Student: A phenylalanine sits near the N-terminus of our target, a tetratricopeptide repeat protein from Methanosarcinaceae. How does our 93-residue minibinder meet it?

Here is the target: MGFLDSLFKKKVEGKTAEEWYALGVRENDPEKKIEYFDKVLKLKPDFAGVWNLRGLEFVVLKRYEEAIASFDKALEIRPVYPEAKYNKEDAETELRKIKASEAKAGEKGEEGTVERKET

Here is the starting binder: SAATEIKIASELIKYARLLIKHSKDPEIRKNSRIDLKLLLKLREFYRKNKNPTDEELAEFAKKQGFTVAEAAERVIIAHAHAKQAQEELDANN

Predicted complex (target, then binder):
Amino acid sequence: MGFLDSLFKKKVEGKTAEEWYALGVRENDPEKKIEYFDKVLKLKPDFAGVWNLRGLEFVVLKRYEEAIASFDKALEIRPVYPEAKYNKEDAETELRKIKASEAKAGEKGEEGTVERKET
Amino acid sequence: SAATEIKIASELIKYARLLIKHSKDPEIRKNSRIDLKLLLKLREFYRKNKNPTDEELAEFAKKQGFTVAEAAERVIIAHAHAKQAQEELDANN
């Protein structure tokens, strides 16, 4: 099966990668966008652009660890990818803010002296 | 088959030329010029190589400045843009 033919013949749930991509781009609901992009990635796992788009929707949902994982996949496939690198750094900043806030809340909620140590 | 590849490439070339000429979005026009160059070279490649190996395809893509994965991405995105543009034309006419 030739290069172009394979891009437009393979289907998951009755649609090609291109059809799932178009649905994902036009969709407004971030969770549905991710579902459609996951169908694209099932057919084309090395689609760095869609990994980046998936990560952006996880940012909208404030699911920063999942966003970072998606941006990492994009960067693994395409190491020179400034948009994905920026998006990852932004998500990491937001995740650090959340973890700092959770650490302060945990200290406030403890009455005794508790040494939790983790790595 | 190579004949199938040439047919698909020719359809995508036609859409790329229409987008270059008629799209009002400068970013779409810019990307369509890149895609047109890639597709013209890809069609020529299959005219000269009826049954290329994966390595020959990868070497071809590298000469165009892409991995095979990047070339595939561009084709999928270009086709989605062409389809959307066609739908907009149909809705307006």

Tutor: All the structures and outcomes we discuss are computed, not measured. That phenylalanine, target F3, forms a hydrophobic patch with L4, L7 and F8. All four binder helices touch the patch, and helix 4 also reaches target E18, Y21, F47 and R78. Each variant is built on the best design so far, the parent sequence, and compared with it.

Student: Take I8N with V68K. I8 in helix 1 touches target L4, D5 and F8, and V68 in helix 4 touches target F3. Is predicted binding stronger or weaker?

Tutor: Weaker. N8 keeps only target L4, while K68 still meets target F3. Polar groups probably suit this oily patch poorly, though either substitution could be responsible.

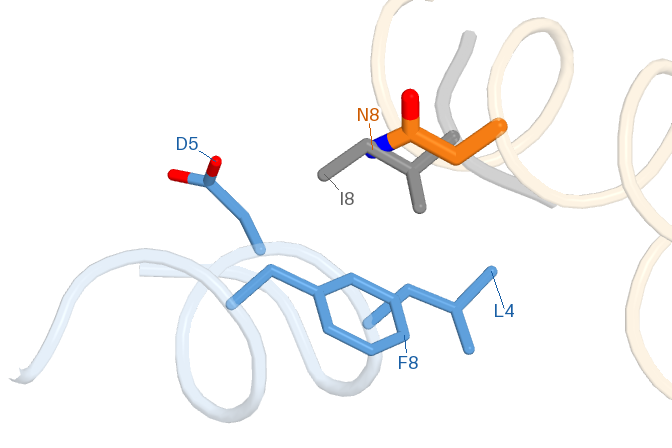
I8N beside target L4, D5 and F8, with the old side chain gray, the new one orange and target residues blue. The close-ups each come from a single predicted structure, whose polar contacts are dashed; the text follows the consensus of the predictions, so the two can differ.

Student: V75 in helix 4 rests against target L4, L7 and F8. Is binding diminished in the V75A variant?

Tutor: No, it is predicted to be about the same. Alanine only grazes those residues, but binder L12 gains target F8 and H79 hydrogen-bonds to target E18, which may compensate. The parent sequence stays.

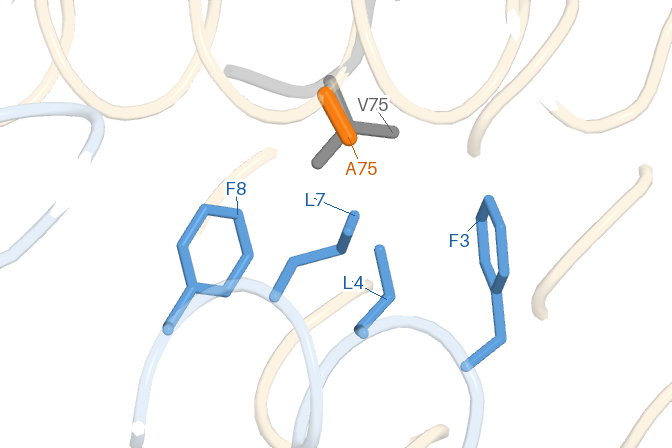
V75A beside target F3, L4, L7 and F8.

Student: In helix 2, L42 touches target F3 and L4, and Y46 hydrogen-bonds to the target's F3 backbone. Is L42M with Y46L an upgrade or a downgrade?

Tutor: A predicted downgrade. M42 keeps both contacts, but L46 has no hydroxyl and merely brushes target L4. The lost hydrogen bond may contribute, though V75A loses it without evident cost.

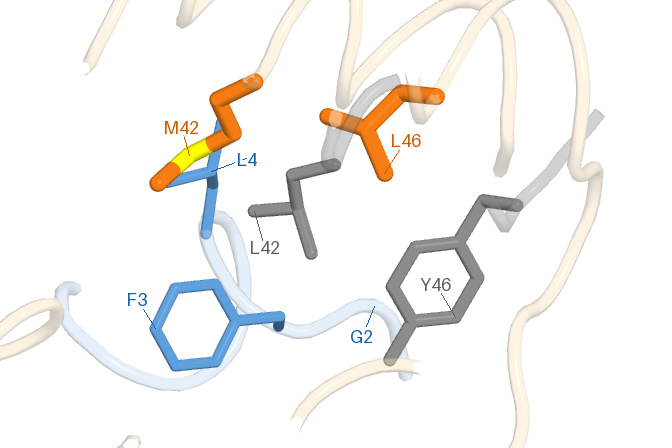
L42M and Y46L beside target G2, F3 and L4.

Student: In helix 4, A72 touches target F3 and L7, and A80 touches target E18 and Y21. Is A72M with A80K a poorer binder than the parent sequence?

Tutor: Yes, far poorer in the prediction, with no reliable bound arrangement. Either longer side chain might crowd a place where the helix lies close to the target.

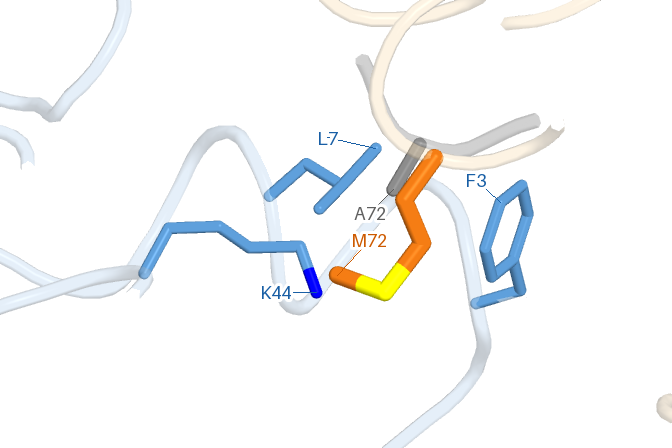
A72M laid onto the parent's pose, with target F3, L7 and K44.

Student: On the same helix, A71 grazes target F3, while I76 nestles among target L7, A17, E18 and F47. Does A71W with I76R outperform the parent sequence?

Tutor: No, it is predicted to underperform by a wide margin, and its placement is uncertain. Burying arginine's charge could be costly, as could accommodating tryptophan's bulk.

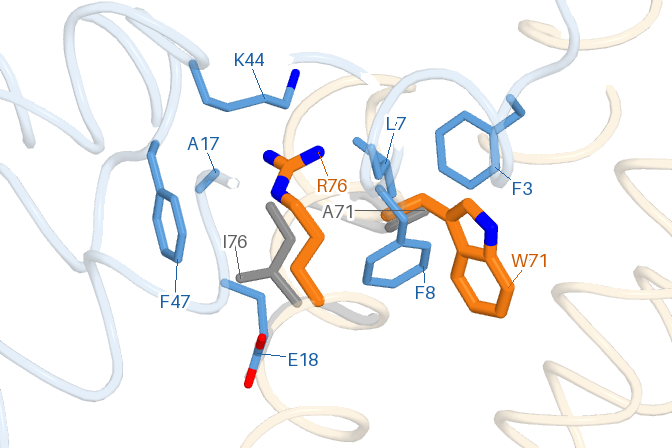
A71W and I76R laid onto the parent's pose, with target F3, L7, A17, E18 and F47.

Student: E5 in helix 1 touches target G2, F3 and L4 and hydrogen-bonds to the backbone of target F3, L4 and D5. K83 in helix 4 scarcely reaches target E18 and E19. Would E5Y with K83N outcompete the parent sequence?

Tutor: No, it would be expected to lose heavily. Y5 touches target L4 and D5 and hydrogen-bonds to the latter, and N83 bonds to target E18, but the backbone bonds vanish. Glutamate probably caps the start of the target helix, accepting bonds from exposed NH groups in a way tyrosine cannot match.

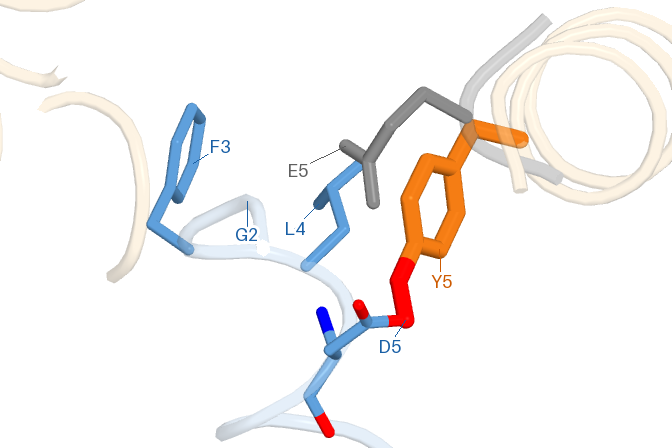
E5Y beside target G2, F3, L4 and D5.

Student: L12 in helix 1 touches target L4, and I76 lies against target L7, A17, E18 and F47. With L12F and I76G, is binding stronger or weaker?

Tutor: Much weaker, as modelled, with no dependable pose. Glycine removes a well-packed side chain and may loosen the helix, although the larger F12 could also interfere.

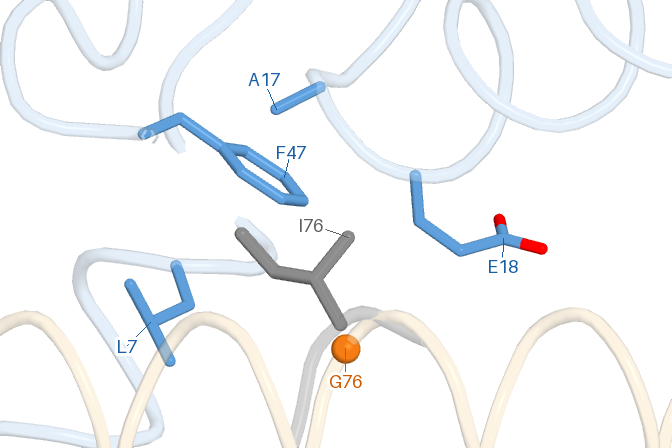
I76G laid onto the parent's pose, with target L7, A17, E18 and F47.

Student: E5 holds the target backbone, and L57 in helix 3 touches target F3. Is binding diminished by E5M with L57I?

Tutor: Yes, predicted binding is greatly diminished. M5 touches target L4 and D5 without hydrogen bonds, and I57 meets target M1 instead of F3. The missing carboxylate is again a likely cause, though this pair cannot isolate it.

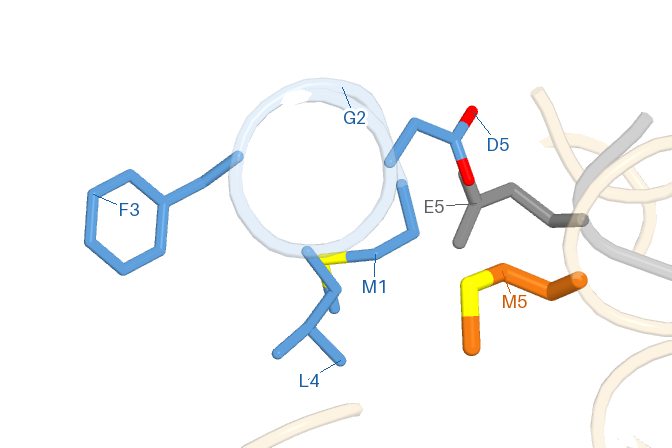
E5M beside target M1, G2, F3, L4 and D5.

Student: E70 in helix 4 forms a salt bridge with target R78. Is E70Y an upgrade or a downgrade?

Tutor: Neither; the prediction is a sideways move, and E70 stays. Tyrosine lies against target R78, so packing may make up for the lost charge pair.

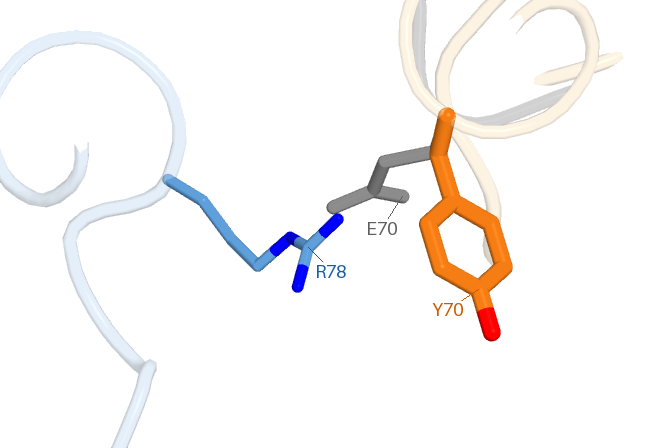
E70Y beside target R78.

Student: H79 in helix 4 touches target F8 and E18. Is the H79K variant a poorer binder than the parent sequence?

Tutor: No, it is predicted to be a better binder, and H79K is carried forward. Lysine touches the same two residues. Its hydrocarbon stem plausibly suits the target's phenylalanine, while its positive tip complements the glutamate better than a mostly neutral histidine does.

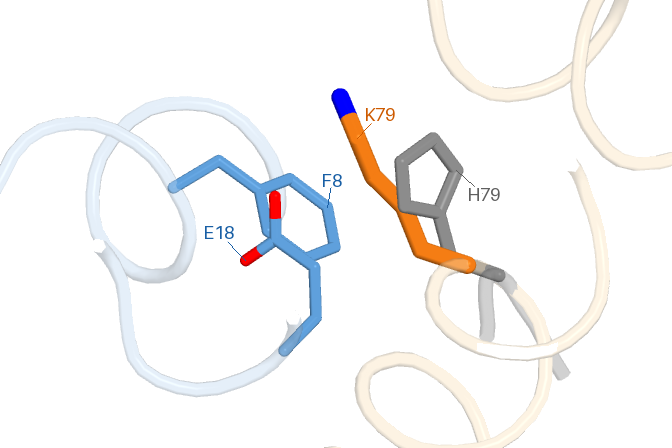
H79K beside target F8 and E18.

Student: E5F alone replaces the glutamate bonded to the backbone of target F3, L4 and D5. Does it outperform the new parent sequence?

Tutor: No, it underperforms badly in the prediction. F5 contacts target L4 and F8 but makes no backbone bonds, and binder I8 loses target L4 and D5. This single substitution supports the idea that hydrophobic contact cannot replace the cap.

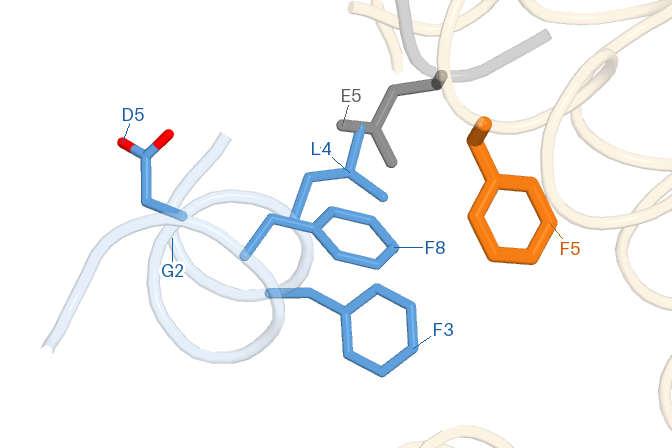
E5F beside target G2, F3, L4, D5 and F8.

Student: A72 touches target F3 and L7, and V75 touches target L4, L7 and F8. Would A72G with V75A outcompete the parent sequence?

Tutor: Yes, the prediction suggests it would, and both substitutions are kept. G72 makes only glancing contacts and A75 retains target F8. Nearby, binder A71 meets target F3, and A69 touches target D46 while its backbone hydrogen-bonds to target K44. Smaller residues may let helix 4 settle closer. V75A alone is neutral in the earlier parent, so the gain may need the glycine or the combination.

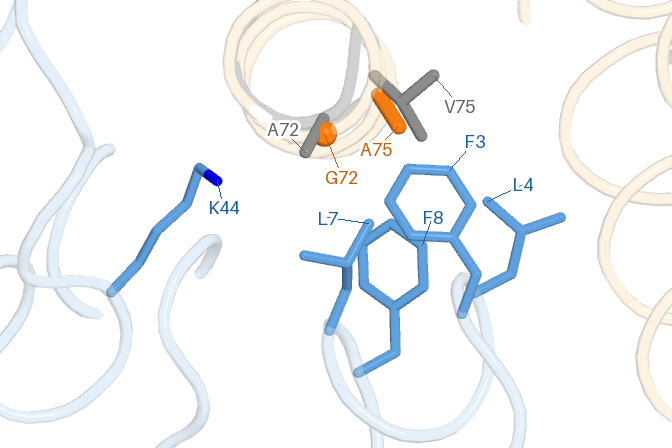
A72G and V75A beside target F3, L4, L7, F8 and K44.

Student: E70 pairs with target R78, while K79 touches target F8 and, in this parent, forms a salt bridge with target E18. Is binding stronger or weaker with E70Q and K79F?

Tutor: Weaker, as computed. Q70 hardly reaches target R78, and F79 touches target F8 and E18 without the bridge. Since position 70 tolerates tyrosine, losing lysine's charge is the likelier cause.

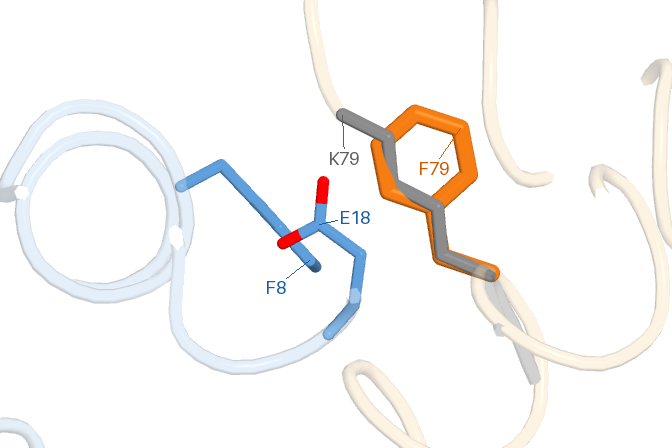
K79F beside target F8 and E18.

Student: T4 in helix 1 touches target D5, and A71 now rests on target F3. Is binding diminished by T4F with A71K?

Tutor: Yes, sharply, in a prediction that yields no trustworthy pose. A bulky ring beside aspartate or a charge beside phenylalanine could each be unfavorable.

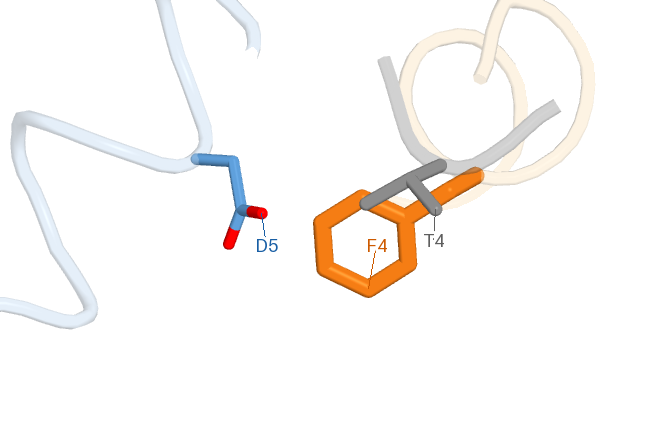
T4F laid onto the parent's pose, with target D5.

Student: D35 in helix 2 has no consistent contact with the target. Is D35T an upgrade or a downgrade?

Tutor: Neither; predicted binding is about level, and D35 stays. Threonine makes no lasting contact either, which probably explains it. Binder E70 loses its bridge to target R78 at no apparent cost.

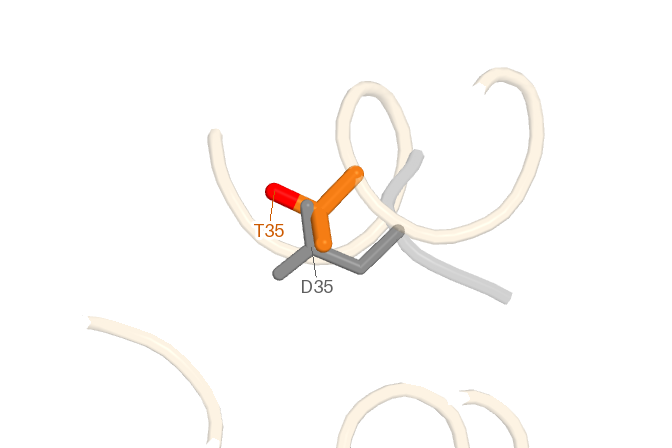
D35T, with no target residue close enough to draw.

Student: I8 touches target L4, D5 and F8. Is the I8V variant a poorer binder than the parent sequence?

Tutor: No, it is modelled as equivalent, so I8 stays. Valine loses target D5 but keeps L4 and F8, suggesting that the hydrophobic contacts matter most here.

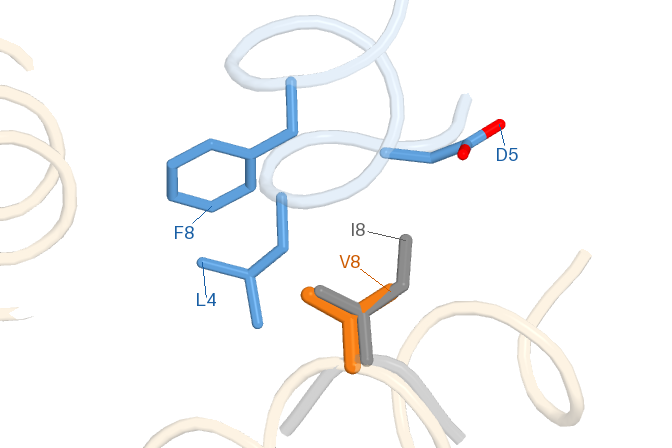
I8V beside target L4, D5 and F8.

Student: I8K changes that same residue and comes with E73I. E73 in helix 4 touches target F47, bonds to the target's A48 backbone and pairs with target R78. Does this variant outperform the parent sequence?

Tutor: No, it is predicted to fall far short, and cannot be placed with confidence. Isoleucine cannot make glutamate's polar bonds, and lysine brings charge to the hydrophobic patch. Either might be responsible.

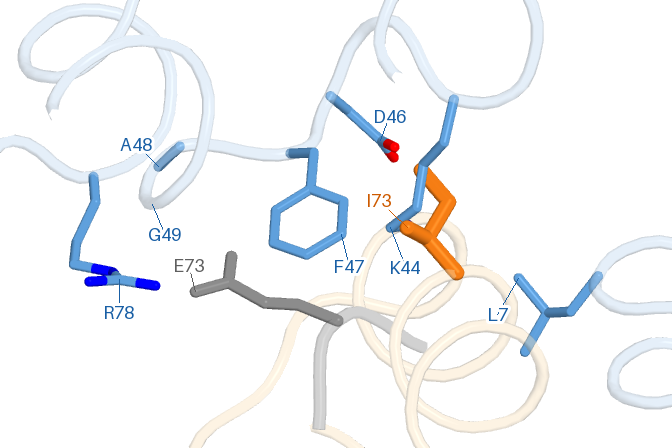
E73I laid onto the parent's pose, with target F47, A48, G49 and R78.

Student: E70 pairs with target R78, and A80 lies against target Y21. Would E70L with A80R outcompete the parent sequence?

Tutor: No, it would be expected to lose by a long way, and no convincing pose emerges. Arginine may not fit where alanine does. That would echo the A80K variant, though neither tests position 80 alone.

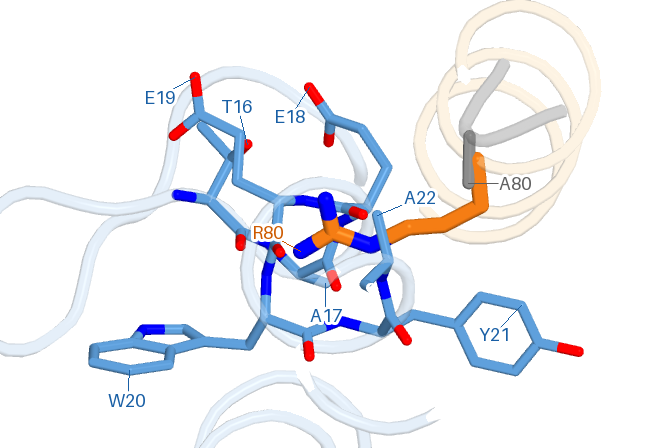
A80R laid onto the parent's pose, with target E18, Y21 and A22.

Student: Which design is best overall?

Tutor: The one carrying A72G, V75A and H79K, predicted to bind far better than the start: SAATEIKIASELIKYARLLIKHSKDPEIRKNSRIDLKLLLKLREFYRKNKNPTDEELAEFAKKQGFTVAEAGERAIIAKAHAKQAQEELDANN

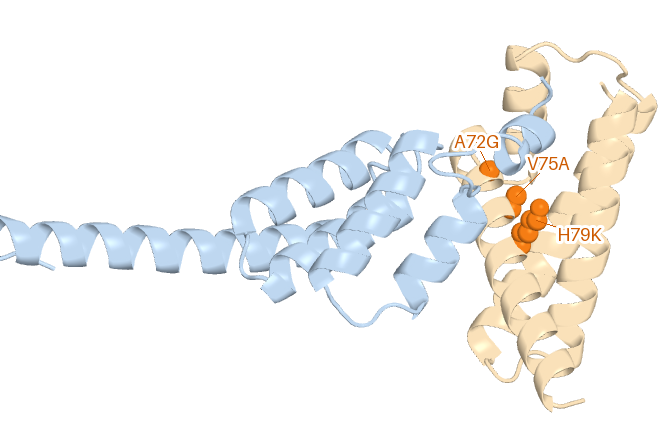
The final complex, with the target pale blue, the binder pale orange and the side chains that differ from the start as orange spheres.

Student: What does this target want from a binder?

Tutor: The predictions favor glutamate at binder position 5 to cap the target helix, and lysine at 79 beside target F8 and E18. Around the hydrophobic patch, they favor isoleucine or valine at 8 and the small pair G72 and A75. Evidence from paired substitutions also supports keeping hydrophobic I76, E73 for its polar bonds, and alanines at 71 and 80. Position 70 is more forgiving, accepting tyrosine. The predictions argue against trading the cap for hydrophobic contact, putting polar or charged groups into the oily patch, and adding bulk where helix 4 lies close to the target.